Student: The target is a DUF5655 domain-containing protein from Bacillota, possibly a single domain of it: MNRPEHYESDLLFYFDGKPREFSLYQRLFESMEQAFPDASVKVQKSQISFYCPKLFAAASIPVRRKKDWPRECLLVTFGLERQVISPRIAVAVEPYPNRWTHHVVVSQPEEIDGELLDWLSQAYQFCQIKGSRR

The starting design is a 64-residue minibinder: MDLREALEEALKRLKEIEEKGDELATFEIFFMLELAGENVEEFDPGFKEAVKEAIRKVEEKLNQ

This is the structural model for those sequences.
């Protein structure tokens, strides 16, 4: 996976005081690097973003938690042309037609599984098509 | 769907995000910046600046 020059120091800053969330992110990143070796990652102020070449996924520490979300969790976000219907999708929004954003709350490493990676793979494939259309 | 209709829906959503201060919407903001033709990899303000900039860029695109 393509990483910026200061990736590791930016991660340490992003997850400062958040060791559980950082551990979850490291497990997610291992899976994403194996699945999407040609993707790019960037640590941004509000999220860690994944591109190939367009934005397809992100990981973040939720700033505002819904009442039923675990206190220590990672939010995994991905975009598709349609809505995924699953109890694991905590939030789904269509900001403009035929573009759906999905948030999955991850609080255990076992939740980084084949189902989640399949959704991320669909977002990755969509990003590839979107990036080639001009 | 034509680009103008998509930009109009995006603008409506961005104004809702700004009004509510919904920081979970950062990914959506970046999608809507991409819709307006912006390269989001080079764009790294905090949430408040991101939503204001996205509104400005979408409005600018609508006026072309």
């Amino acid at each position: 996976m393509n990483r910026p020059e200061h990736y590791e120091s930016d991660l340490l800053f992003y997850f400062d005081g958040k060791p559980r969330e950082f551990s979850l992110y490291q497990r997610l990143f291992e899976s994403m690097e194996q699945a999407f070796p040609d993707a790019s990652v960037k640590v941004q102020k509000s999220q860690i973003s994944f591109y190939c070449p367009k934005l397809f996924a992100a990981a973040s520490i939720p700033v505002r938690r819904k009442k039923d979300w675990p206190r220590e969790c990672l939010l995994v976000t991905f975009g598709l042309e349609r809505q995924v219907i699953s109890p694991r999708i905590a939030v789904a929004v269509e900001p403009y037609p035929n573009r759906w954003t999905h948030h999955v709350v991850v609080s255990q490493p076992e939740e980084i599984d084949g189902e989640l990676l399949d959704w991320l793979s669909q977002a990755y494939q969509f990003c590839q098509i979107k990036g080639s259309r001009r | 769907m034509d680009l103008r209709e998509a930009l109009e829906e995006a603008l409506k959503r961005l104004k809702e995000i700004e009004e509510k201060g919904d920081e979970l919407a950062t990914f959506e903001i970046f999608f809507m910046l991409e819709l307006a033709g912006e390269n989001v990899e080079e764009f790294d303000p905090g949430f408040k600046e991101a939503v204001k900039e996205a509104i400005r860029k979408v409005e600018e695109k609508l006026n072309q």

How does it sit on the target?

Tutor: All structures and binding changes here are computed predictions, not laboratory measurements. The binder's second helix lies across the target's strands, with binder Phe27 against target Leu55 to Ala58, Thr77 to Gly79 and Thr101. Its first helix meets the target's loop of Pro95, Tyr96 and Pro97. On the other side, binder loop residues 40 to 44 form hydrogen bonds along target Lys42 to Lys45.

Student: What happens if binder Asp44 goes to Phe?

Tutor: That is predicted to weaken binding severely. Asp44 rests against target Gln44 and hydrogen bonds to the backbone of target Lys45, while the mutant cannot be placed reliably. A phenyl ring cannot make that bond, which may be the reason. The starting design remains the incumbent, the best so far and the basis for each new mutant.

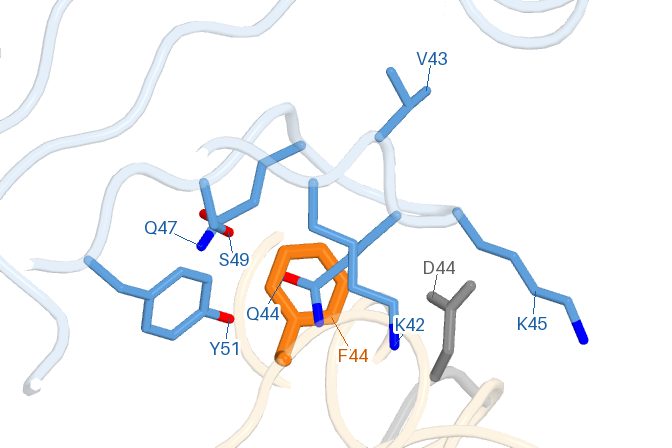
Binder Asp44 to Phe, overlaid on the earlier pose near target Gln44 and Lys45, with the old side chain gray, the new one orange and target residues blue. Each close-up shows one of several predicted models, with close polar atoms joined by dashes; a bond that most other predictions lack is treated as absent in the text.

Student: And Glu9 to Tyr, in the binder's first helix?

Tutor: The modelled interface deteriorates. Glu9 touches target Tyr96 and Pro97. Tyrosine also reaches target Pro95, and binder Glu28 gains a hydrogen bond to target Thr101, but binder Ala10 loses contact with target Tyr96. The ring may keep the helix from settling against this loop.

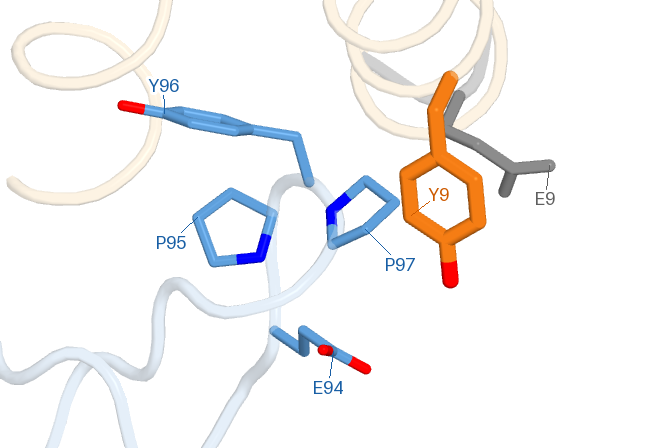
Binder Glu9 to Tyr, beside target Pro95, Tyr96 and Pro97.

Student: What about binder Phe27 to Gln, in the second helix?

Tutor: The modelled interaction gets much weaker. Phenylalanine fills a broad patch around target Leu55, Ala57 and Phe78, and with glutamine no dependable arrangement emerges. A flexible polar amide is probably a poor replacement for a flat hydrophobic ring.

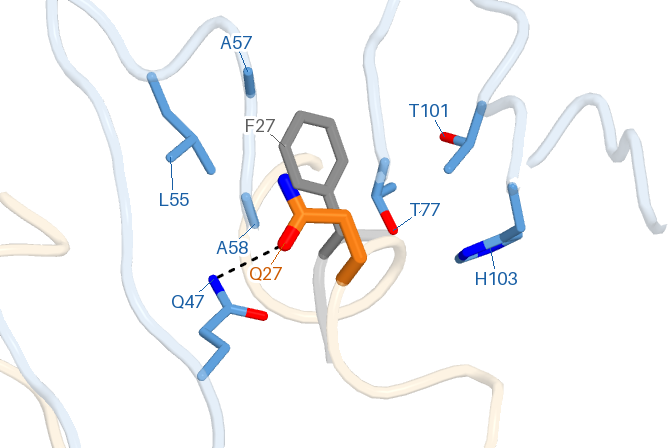
Binder Phe27 to Gln, among target Leu55, Ala57, Ala58 and Thr77.

Student: Suppose that helix takes Glu28 to Leu, Phe30 to Ala and Leu35 to Lys together.

Tutor: The combination is predicted to impair binding greatly. In the incumbent, Glu28 lies against target Val93, Pro95 and Thr101, Phe30 against target Gln44, Gln47 and Leu55, and Leu35 against target Tyr96. The mutant's position is uncertain, and no single substitution can be blamed.

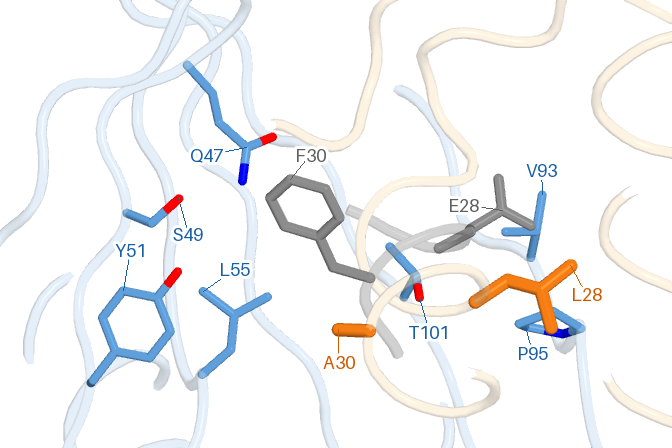
Binder Glu28 to Leu and Phe30 to Ala, with target Gln47, Leu55, Val93 and Pro95.

Student: How does binder Leu35 to Phe fare alone?

Tutor: It is predicted to weaken binding sharply. Leucine nestles against target Tyr96, whereas the mutant finds no convincing fit. Both side chains are hydrophobic, so the trouble may be the ring's size and rigidity.

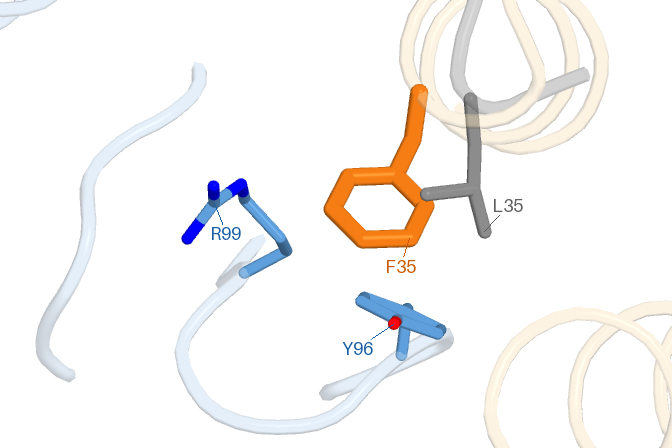
Binder Leu35 to Phe, near target Tyr96 and Arg99.

Student: And Leu24 to Ser, in the loop before the binder's second helix?

Tutor: Predicted binding is about the same. Leucine leans on target Trp69 and makes a backbone hydrogen bond to target His103, while serine only grazes target Arg64 and His103. Binder Glu23 also leaves target Val63, and binder Phe27 leaves target Gly79. These contacts seem dispensable, but the incumbent stays.

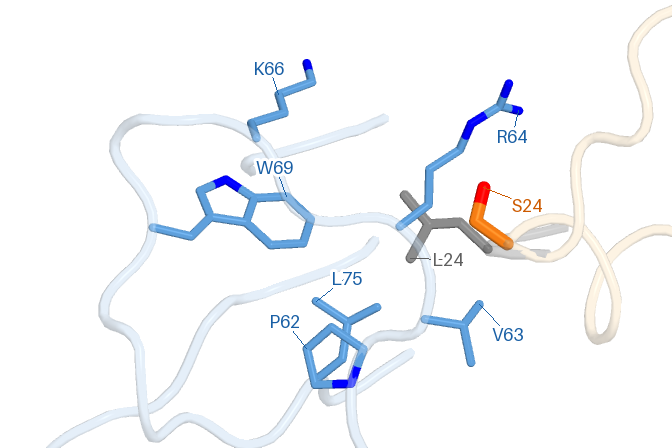
Binder Leu24 to Ser, near target Val63, Arg64 and Trp69.

Student: What if the binder combines Arg13 to Val, Phe31 to Tyr and Met32 to Phe?

Tutor: The modelled interface deteriorates badly. Arg13, on the first helix, touches target Pro95. On the second, Phe31 meets target Gly79 and Arg99, and Met32 meets target Pro95 and Tyr96. With all three replaced there is no trustworthy complex to inspect, and their effects cannot be separated.

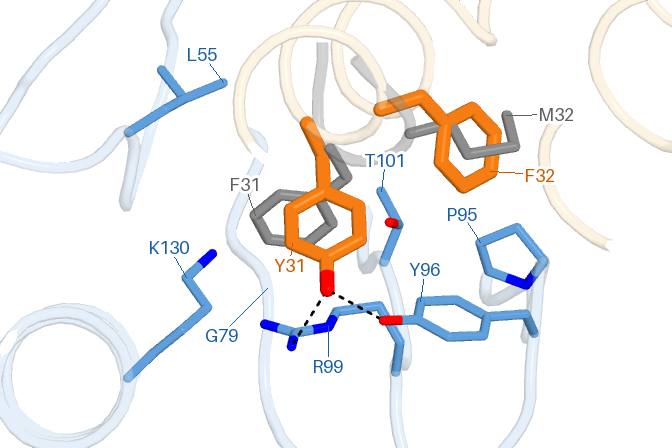
Binder Phe31 to Tyr and Met32 to Phe, with target Gly79, Pro95, Tyr96 and Arg99.

Student: What does Phe43 to Asn do, in the loop after the binder's second helix?

Tutor: It leaves the modelled interaction essentially unchanged. Either residue hydrogen bonds to target Gln44 through its own backbone, so the side chain probably matters little. Phe43 is retained.

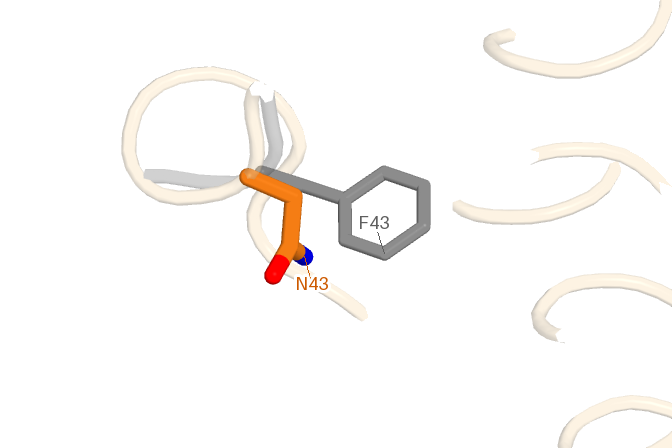
Binder Phe43 to Asn, with no target residue close enough to be drawn.

Student: And binder Glu9 to Ala?

Tutor: This substitution is predicted to strengthen binding, and the mutant becomes the incumbent. Alanine still touches target Tyr96 but gives up target Pro97, and binder Phe27 slips off target Gly79. Those losses don't explain the gain. Given the tyrosine result, a small side chain may simply fit best against this target loop.

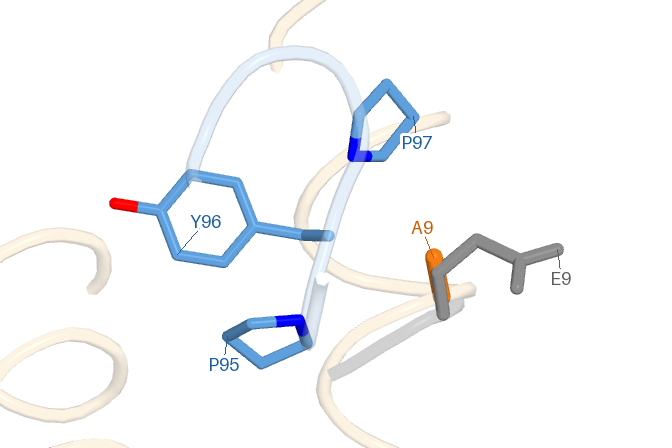
Binder Glu9 to Ala, beside target Pro95, Tyr96 and Pro97.

Student: With Ala9 in the binder, what about Thr26 to Asn on its second helix?

Tutor: The modelled interface is no better or worse. Threonine rests against target Ser46 and Gln47, and asparagine hydrogen bonds to both. Those bonds may only repay the cost of displacing water. Thr26 stays.

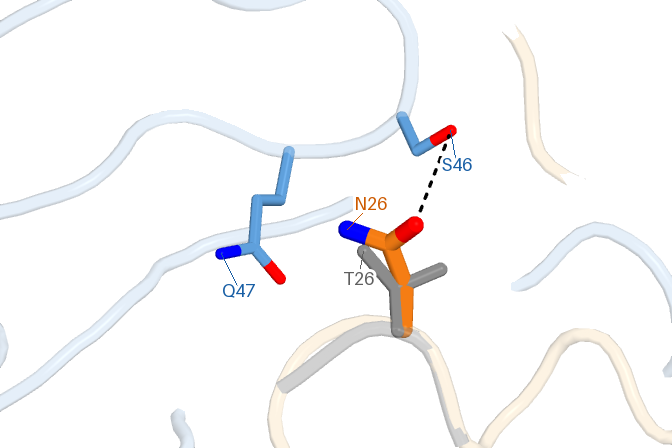
Binder Thr26 to Asn, next to target Ser46 and Gln47.

Student: How about binder Phe27 to His?

Tutor: Binding is predicted to weaken greatly. Histidine keeps contact with target Leu55, Thr77 and Thr101 but loses target Phe56, Ala57, Ala58 and Phe78. The smaller, more polar ring apparently fills this largely hydrophobic site poorly.

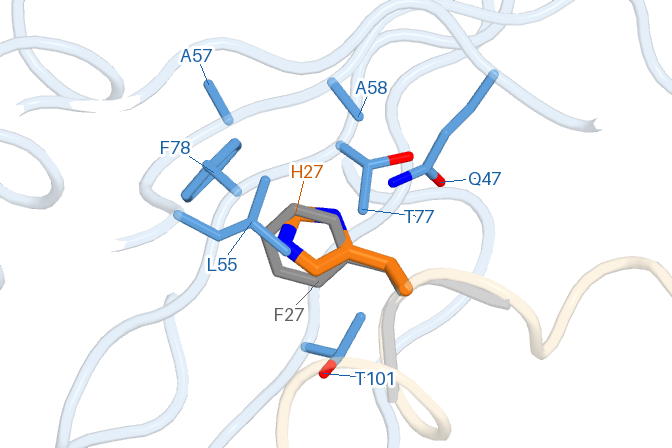
Binder Phe27 to His, among target Leu55, Ala57, Thr77 and Phe78.

Student: And Val40 to Thr, in the binder's loop?

Tutor: The modelled interaction gets stronger, so Thr40 joins Ala9 in the incumbent. Valine merely sits against target Tyr51. Threonine hydrogen bonds to it through both side chain and backbone, and keeps the backbone bond to target Gln44. Elsewhere, binder Phe27 regains target Gly79, binder Glu41 trades its backbone bond to target Lys42 for packing, and binder Phe43 loses its bond to target Gln44. The likely benefit is a hydroxyl added with little change in shape.

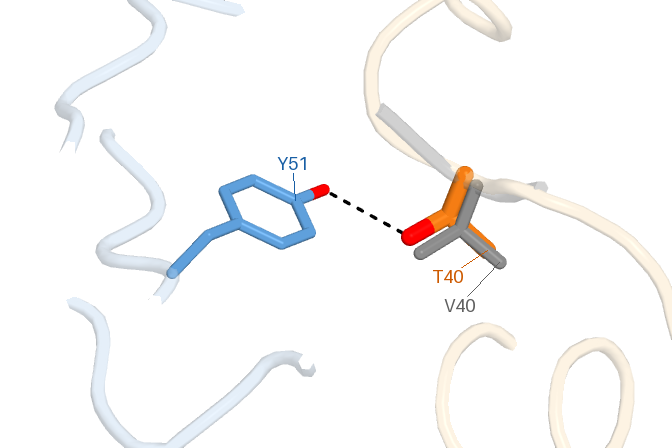
Binder Val40 to Thr, beside target Tyr51.

Student: What comes of Ala6 to Ser, in the binder's first helix?

Tutor: Predicted binding holds steady, and Ala6 is kept. Both small residues touch target Tyr96. Binder Met1 loses its contact with that ring, at no evident cost.

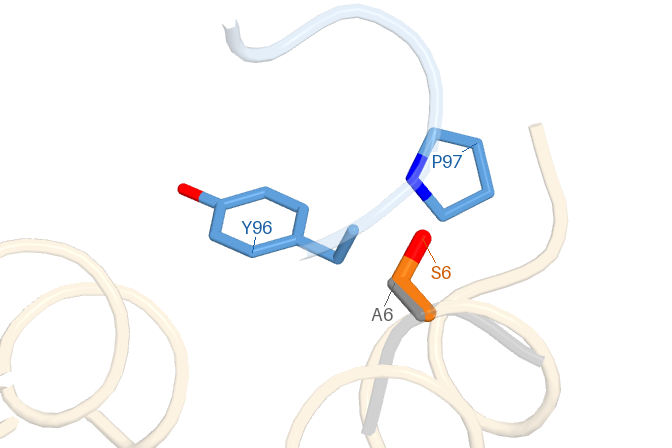
Binder Ala6 to Ser, near target Tyr96 and Pro97.

Student: And binder Thr40 to Ile?

Tutor: That is predicted to impair binding severely. Isoleucine keeps the backbone bond to target Gln44 and reaches target Leu55, but the hydrogen bonds to target Tyr51 vanish. Binder Phe31 comes off target Leu55 and binder Glu41 off target Lys42, though binder Phe30 picks up target Gln47. Both the missing hydroxyl and the added bulk may contribute.

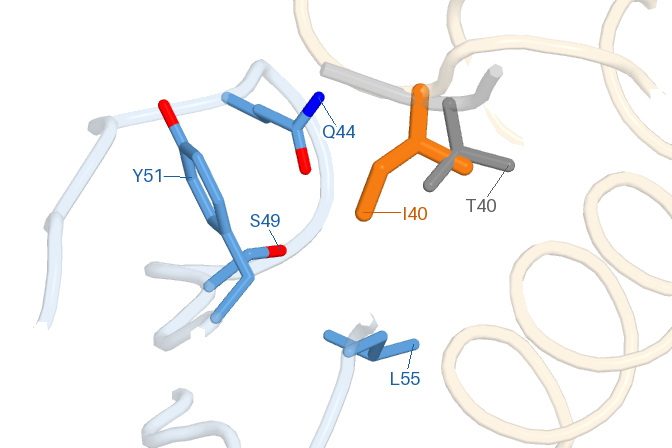
Binder Thr40 to Ile, with target Gln44, Tyr51 and Leu55.

Student: What about binder Phe27 to Tyr?

Tutor: The modelled interaction gets weaker. Tyrosine preserves the ring's contacts and adds hydrogen bonds to the backbone of target Phe56, Ala57 and Gly79, while binder Phe31 loses target Leu55. Burying the hydroxyl, or making room for it, may cost more than those bonds return.

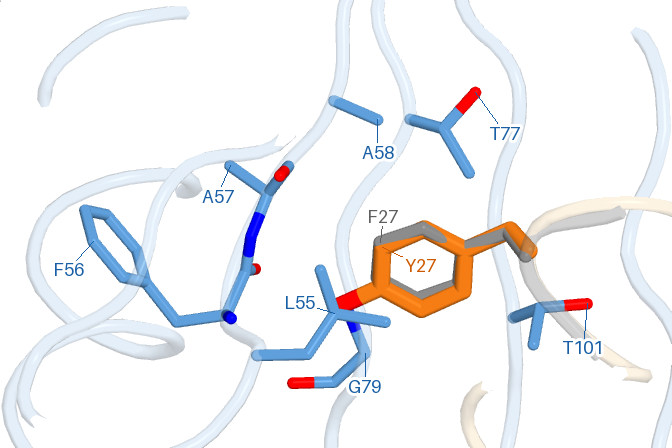
Binder Phe27 to Tyr, among target Leu55, Phe56, Ala57 and Gly79.

Student: Suppose the binder's second helix takes Thr26 to Tyr, Phe30 to Thr and Phe31 to Trp.

Tutor: The modelled interface improves, and all three enter the incumbent. Tyr26 touches target Ser46 and Gln47, as threonine does, and Thr30 keeps target Leu55 but lets go of target Gln44. Phe31 contacts target Leu55, Gly79 and Arg99. Trp31 retains those, extends to target Leu80, Trp100, Thr101 and Phe126, and hydrogen bonds to the backbone of target Leu55. Binder Arg13 also reaches target Val93, and the backbone bond to target Gln44 passes from binder Thr40 to binder Phe43. The indole's larger surface and donor nitrogen plausibly help, but no mutant isolates their effect.

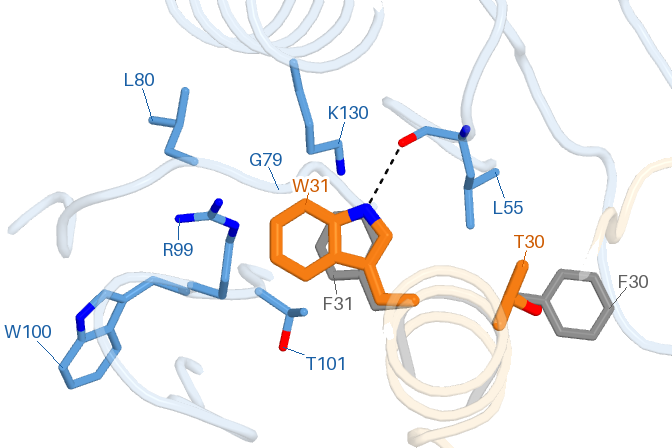
Binder Phe31 to Trp and Phe30 to Thr, with target Leu55, Gly79, Leu80, Arg99 and Trp100.

Student: And binder Ala10 to Lys, Glu23 to Leu and Phe27 to Leu together?

Tutor: They are predicted to weaken binding drastically. In the incumbent, first-helix Ala10 only brushes target Pro95 and Tyr96, and loop residue Glu23 scarcely reaches target Val63, whereas Phe27 is packed extensively against the target's strands. The mutant has no reliable placement. Losing the ring is a reasonable suspect, though the other substitutions may share the blame.

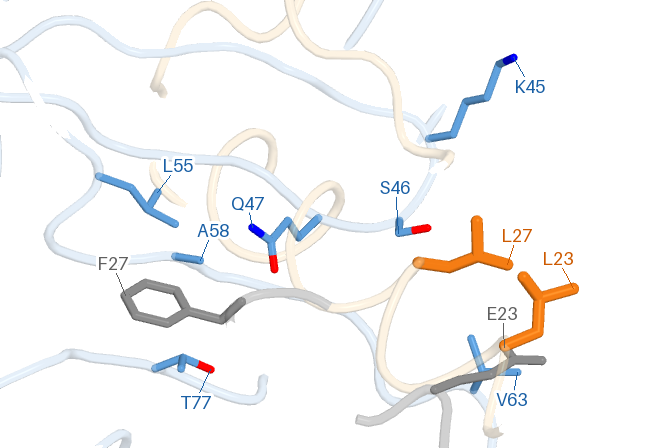
Binder Phe27 to Leu and Glu23 to Leu, overlaid on the earlier pose near target Leu55, Ala58, Val63 and Thr77.

Student: Which design comes out best overall?

Tutor: The one carrying Glu9 to Ala, Thr26 to Tyr, Phe30 to Thr, Phe31 to Trp and Val40 to Thr. Its predicted binding is far better than the starting design's, and its interface is modelled with confidence. Its sequence is: MDLREALEAALKRLKEIEEKGDELAYFEITWMLELAGENTEEFDPGFKEAVKEAIRKVEEKLNQ

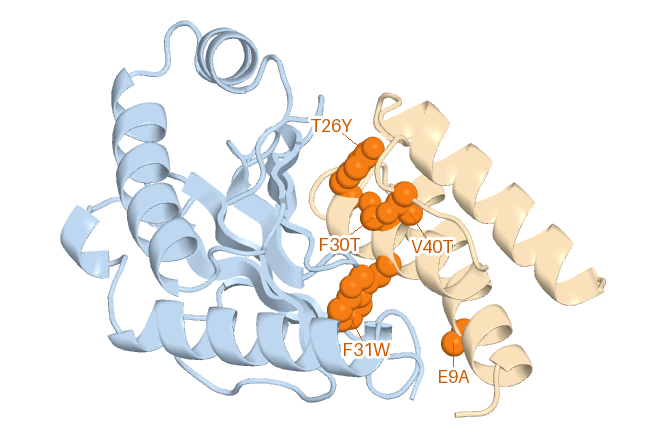
The whole final complex, with the target pale blue, the binder pale orange and side chains that differ from the start as orange spheres.

Student: So what does this target want from a binder?

Tutor: The predictions favor a helix that sets aromatic side chains against the target's strands. Binder position 27 prefers phenylalanine, with tyrosine worse and histidine or glutamine far worse. Tryptophan suits binder position 31, at least alongside Tyr26 and Thr30.

Facing the target's Tyr96 loop, they favor a small alanine at binder position 9 and leucine at 35, so avoid aromatic bulk at either. Along the opposite edge they favor compact polar side chains: binder Thr40 to bond with target Tyr51, and binder Asp44 to bond with the backbone of target Lys45. Avoid larger hydrophobic replacements there. Binder positions 6, 24, 26 and 43 appear more tolerant, judging from the few substitutions seen. Extra hydrogen bonds alone do not ensure better predicted binding, so the side chain's size and polarity should also suit the site.